Fitting a minibinder to ATP synthase subunit F

A phenylalanine sits on one helix of archaeal V-type ATP synthase subunit F, offering its aromatic ring to a binding site rich in leucine, isoleucine and valine. That subunit is our target, and its partner is a 74-residue minibinder with three helices. Every structure and outcome here is a computed prediction, not a laboratory measurement.

The target: MEAKFGKIAVIGEREIALGFKLSGIKDVFISEGKEASSTLLRLMASKEYDLVIASYSIKLSLSPNALRATETAMKPLVIFIPSEKELSEQSESVEALAKRVLGVDIYKN

The starting binder: SKPKEELEKNAKIILDAAEKKGLSKESLKTAKSFISGLASDSASGFTPDNAELAIRIFIYVALKVIEKLMKKDQ

Predicted starting complex, target first:
Amino acid sequence: MEAKFGKIAVIGEREIALGFKLSGIKDVFISEGKEASSTLLRLMASKEYDLVIASYSIKLSLSPNALRATETAMKPLVIFIPSEKELSEQSESVEALAKRVLGVDIYKN
Amino acid sequence: SKPKEELEKNAKIILDAAEKKGLSKESLKTAKSFISGLASDSASGFTPDNAELAIRIFIYVALKVIEKLMKKDQ
Repeated sequence: MEAKFGKIAVIGEREIALGFKLSGIKDVFISEGKEASSTLLRLMASKEYDLVIASYSIKLSLSPNALRATETAMKPLVIFIPSEKELSEQSESVEALAKRVLGVDIYKN
Repeated sequence: SKPKEELEKNAKIILDAAEKKGLSKESLKTAKSFISGLASDSASGFTPDNAELAIRIFIYVALKVIEKLMKKDQ
């Protein structure tokens, strides 16, 4: 019996969500604001997904209890992604994150 | 280099480093499933305009998955 890929959902603004849709992920939800927050919580409660990728704007919309639930959940794992602009301003760069988490330089030879 | 090749190269680097950092066998299997699958599926949709952003987002997601799994292992 072969292991299947984990089931993945993406929620976010059109630009981010369409990028993942074009990349082949089938369960992509283009949503914003309170509707996106409700969708995230519904997907978490369904237990259908192993990983949910959500835009950072949704994180900012969550109540404190909902945010804690997303941070501690293991099925699905919930990962918030910033836009490219937000990566440069508010979030750790991917290069810095790679160094901090794994001690590697991702963009170096 | 092509976006697919770049995603797969980064996936291998991330997973090899996670193994060296002591991620459990079970968590490593989980990470491989998500990260390699995401890399393989993602390449079919890239455009030149979005390739760098898509690669950066992929790396970010992969690293965050690893970080969460490492915390679980503790």

The binder's third helix supplies most of the starting interface. Each round mutates the best binder so far, the incumbent, and only an improvement is carried forward.

The short version for round one, I13N with I14V: likely no change in predicted binding. On the first helix, position 13 gives up its glancing contact with target V104 and I106, while the shorter V14 leaves I106 and only grazes L102. This packing seems dispensable, and the starting design stays.

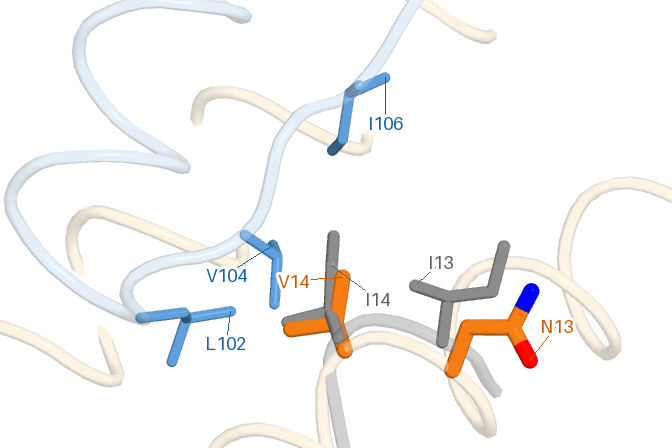
I13N and I14V near target L102, V104 and I106, with old side chains gray, new ones orange and target residues blue. Only one of the repeated predictions is pictured each time, with dashes for its possible hydrogen bonds; some don't hold up in repeat predictions, and the text doesn't count them.

Round two's S42E is worth a look, because it doesn't move predicted binding. The second-helix serine skims target S23, and glutamate also reaches G24 and K26, but only faintly. Despite the opposite charges, no salt bridge forms with that lysine.

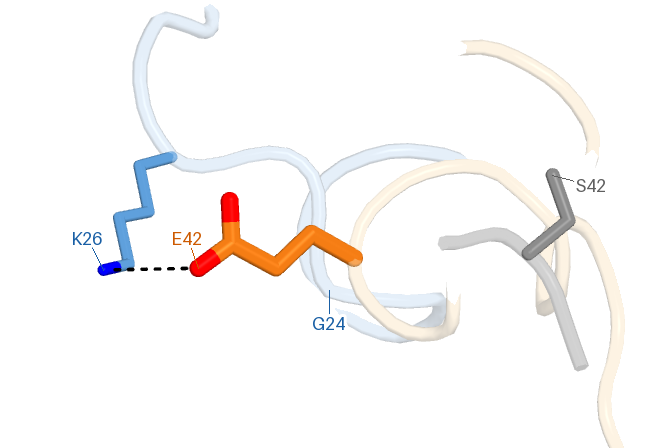
S42E near target G24 and K26, with the old binder laid onto the new pose.

Round three's K32E and S42M variant brings no predicted gain or loss. Also on the second helix, position 32 has no lasting target contact with either charge. Methionine rests against target S23 more fully than serine does, but the pair earns no place.

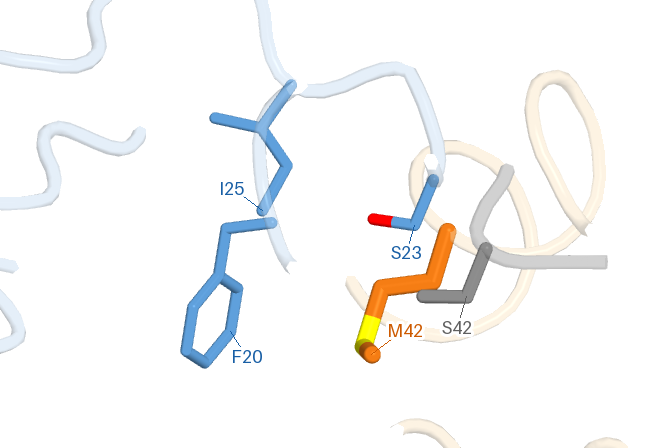
S42M beside target F20, S23 and I25.

With S44T and F46M in round four, modelled affinity probably stays level with the incumbent. The binder's S44 brushes target L22, S23 and G24, whereas threonine brushes only G24. In the following loop, methionine loses phenylalanine's faint touch on S23. There is apparently little to lose here.

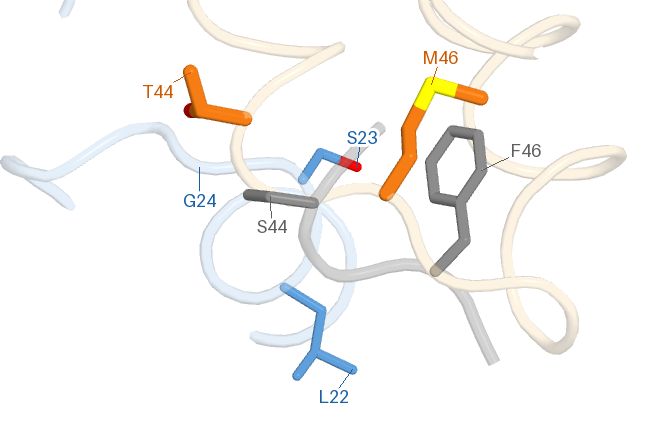
S44T and F46M near target L22, S23 and G24.

Round five sets I57R against the incumbent, and predicted binding is better. This third-helix isoleucine lies against target F20 and I81. Arginine keeps both, adds I16 and forms a salt bridge with E15. Its long hydrocarbon stem probably stands in for isoleucine while its charged tip reaches the acid. I57R is carried forward.

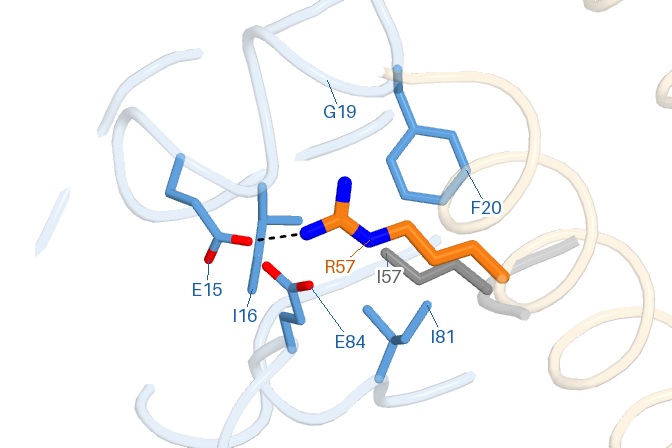
I57R among target E15, I16, F20 and I81.

In brief, round six's S44K with F46L is expected to bind better. Position 44, without a stable contact in this incumbent, now grazes target S23, while loop position 46 loses its light touch on L22 and S23. Elsewhere, binder K68 regains packing against target I79. These small changes don't clearly explain the gain, but both mutations join the incumbent.

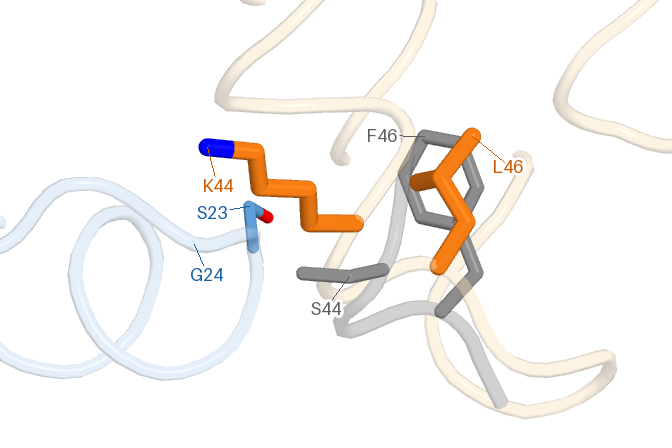
S44K and F46L near target S23 and G24.

K21Y with Y60H, in round seven, deserves a look because it severely impairs predicted binding. On the first helix, Y21 keeps lysine's contact with target L102 and adds a hydrogen bond to its backbone. On the third, H60 retains tyrosine's hydrogen bond to target E92 but loses I81 and V94, and the whole pose shifts. The smaller, more polar ring may fill this hydrophobic pocket poorly, though either mutation could be responsible.

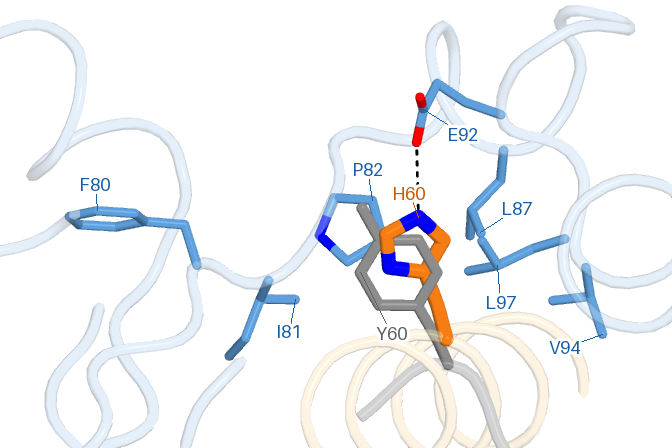
Y60H among target I81, P82, L87, E92, V94 and L97.

Round eight's V61A and E67V variant shows neither gain nor loss in computed binding. Both sit on the third helix: alanine loosens valine's packing against target I53, while V67 meets target V101 as glutamate does. New contacts from the binder's N-terminal stretch to target Y107 and N109 may offset the looser fit.

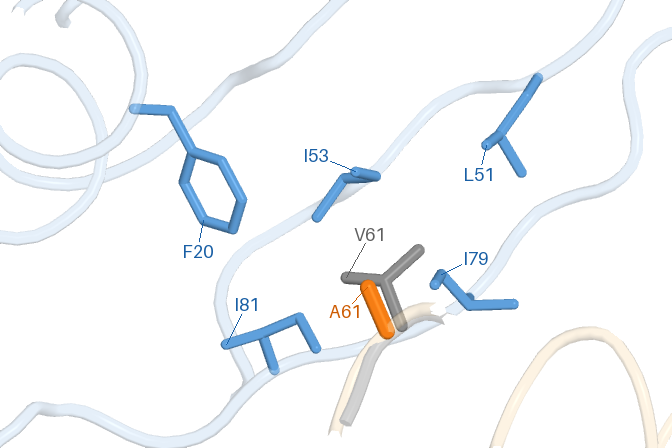
V61A facing target F20, I53 and I79.

With S42I and K44S in round nine, predicted affinity probably rises above the incumbent's. Isoleucine settles against target S23, which serine only skims, and the restored S44 brushes S23 and G24. A branched side chain may suit position 42, since methionine made a similar contact without a gain, but neither mutation is tested alone here. Both are kept.

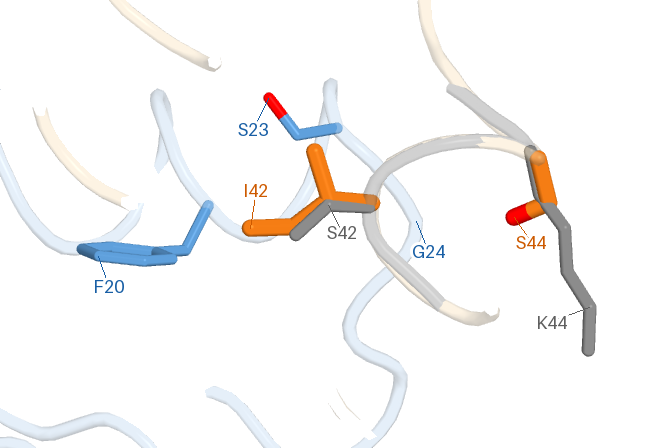
S42I and K44S beside target F20, S23 and G24.

Round ten compares F34I plus G37F with the incumbent, and modelled binding comes out better. On the second helix, position 34 keeps target L77 and trades the charged D50 for L51, a more natural partner for a hydrophobic side chain. F37 lies against target F5 and G6, where glycine only grazes F5 and I8. The pair goes forward, sharing the credit.

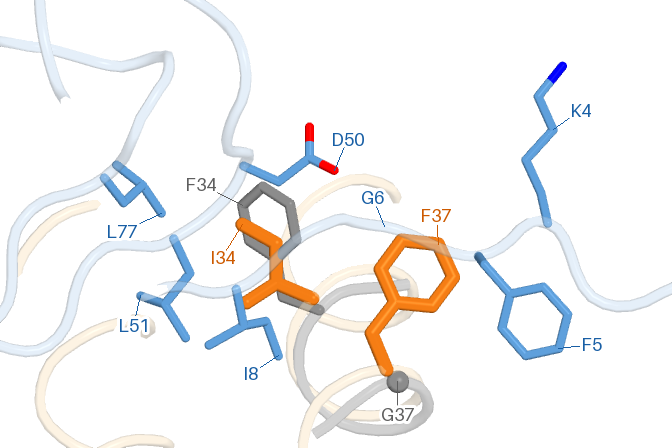
F34I and G37F near target F5, G6, D50, L51 and L77.

The short version for round eleven's F37I: predicted binding is likely unchanged. Isoleucine preserves the contacts with target F5 and G6 and adds I8, which suggests that this spot has no particular need for an aromatic ring. The incumbent keeps F37.

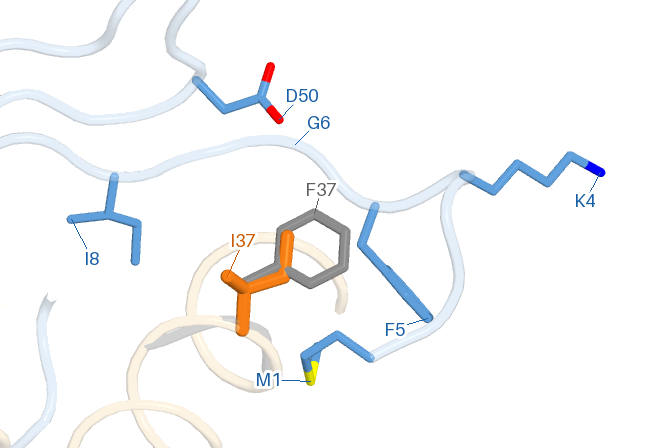
F37I beside target F5, G6 and I8.

Round twelve's I59A with V61I merits attention because it weakens predicted binding. On the third helix, alanine loses target I106 and hardly reaches V94. I61 keeps valine's partners, target I53 and I79, and adds F20 and I81. Lost packing at 59 plausibly outweighs those additions, although crowding at 61 could also contribute.

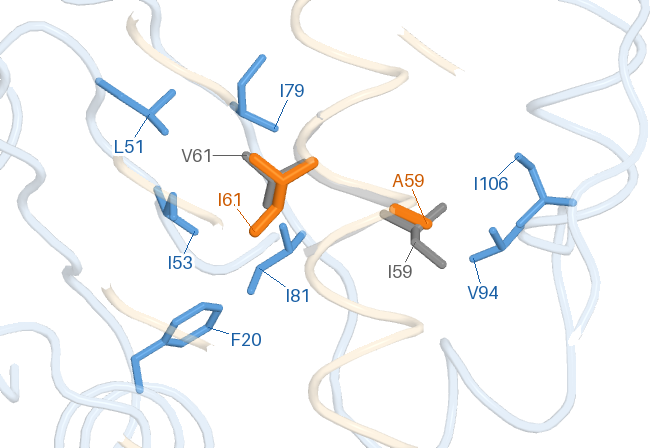
I59A and V61I among target F20, I53, I79, I81, V94 and I106.

Round thirteen's L53K and R56V variant is one to drop, as it is predicted to bind worse. Early in the third helix, K53 keeps leucine's contact with target E84 and adds a salt bridge to it. V56 holds target V94 but loses L87 and arginine's bridge to E95. The bridge from binder R57 to target E15 also disappears, so the new charge pair seems a poor exchange.

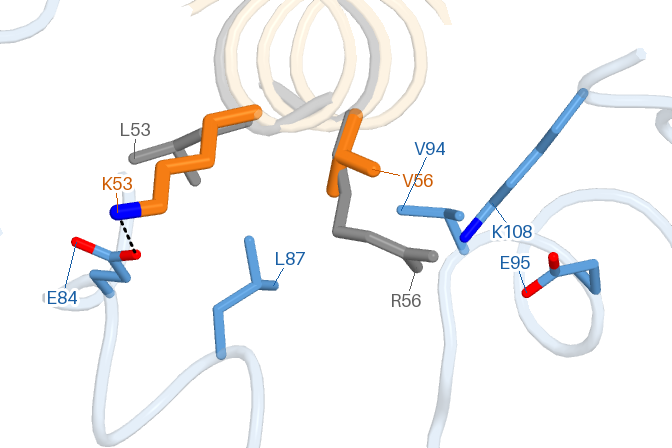
L53K and R56V near target E84, L87, V94 and E95.

With I59W and K64T in round fourteen, computed affinity probably sinks below the incumbent's. Tryptophan meets target V94 and I106 just as isoleucine does, while threonine keeps target I79 but loses L97. Removing lysine's positive charge from beside target R100 is no rescue. Binder R57 also shifts from target E15 and I81 toward G19 and S23, so the cost may be partly indirect.

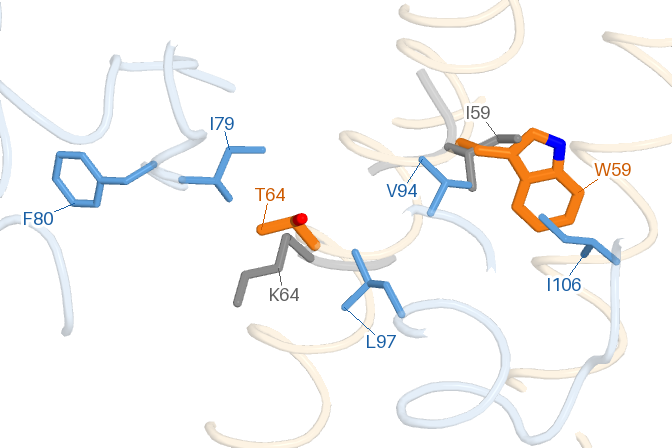
I59W and K64T near target I79, V94, L97 and I106.

Round fifteen puts N10Y plus F37G against the incumbent, and predicted binding is equivalent. On the first helix, tyrosine rests on target I106 and Y107, which asparagine only brushes. Glycine gives up close packing with target F5 and G6, while binder S33 gains hydrogen bonds to the backbone of target K4 and G6. Gains and losses may cancel.

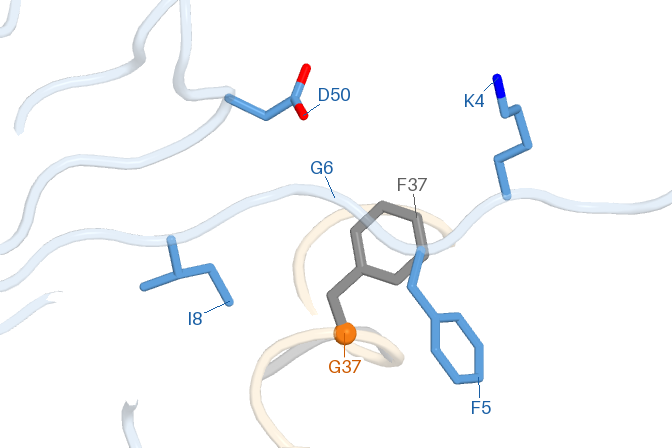
F37G beside target K4, F5, G6 and I8.

In short, round sixteen's K68L likely binds worse, according to the prediction. Late in the third helix, lysine hydrogen-bonds to the backbone of target T70 and V78 and lies along M74 and L77. Leucine keeps only L77. Its side chain cannot donate hydrogen bonds to backbone carbonyls, which probably explains much of the loss.

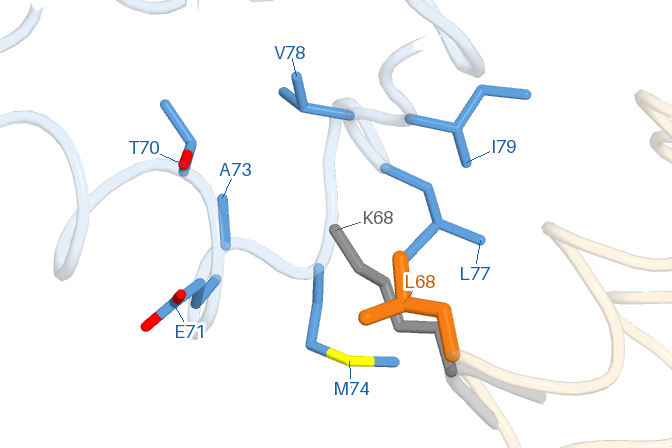
K68L among target T70, M74, L77 and V78.

F37H with L38F, in round seventeen, is worth a look because it leaves predicted binding where it was. Histidine lets go of target F5 and only skims G6 and I8. Next door, F38 extends leucine's contact with target I8 to F20, I25, L51 and I53. One position may compensate for the other, and the incumbent stands.

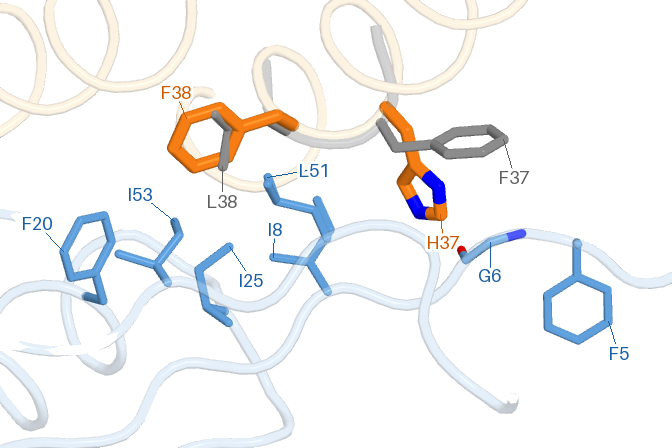
F37H and L38F among target F5, G6, I8, F20, I25, L51 and I53.

The best design overall is the one from round ten, carrying F34I, G37F, S42I, F46L and I57R. It is predicted to bind far better than the start, with a confidently modelled interface.

Its sequence: SKPKEELEKNAKIILDAAEKKGLSKESLKTAKSIISFLASDIASGLTPDNAELAIRRFIYVALKVIEKLMKKDQ

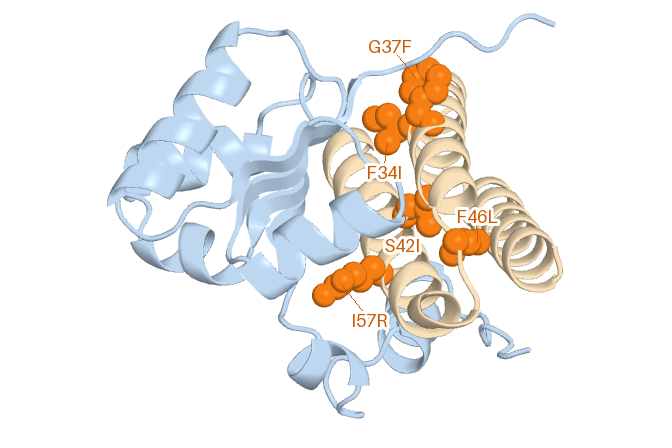
The final complex, with the target pale blue, the binder pale orange and side chains that differ from the start as orange spheres.

The predictions favor a third helix that combines hydrophobic packing with long, charged side chains. The clearest cases, each tested alone, are arginine at binder position 57, spanning target F20 and E15, and lysine at 68, reaching the target backbone. Paired mutations suggest keeping the binder's R56 for target E95, Y60 for the pocket around I81 and V94, a medium-sized hydrophobic residue at 59 and a long side chain at 64.

On the binder's second helix, the predictions lean toward isoleucine at 34 and 42, with phenylalanine or isoleucine equally acceptable at 37. Leucine at 46 is retained without an evident contact role. What they disfavor is trading away the third helix's salt bridges, hydrogen bonds or snug packing, even when new contacts appear elsewhere.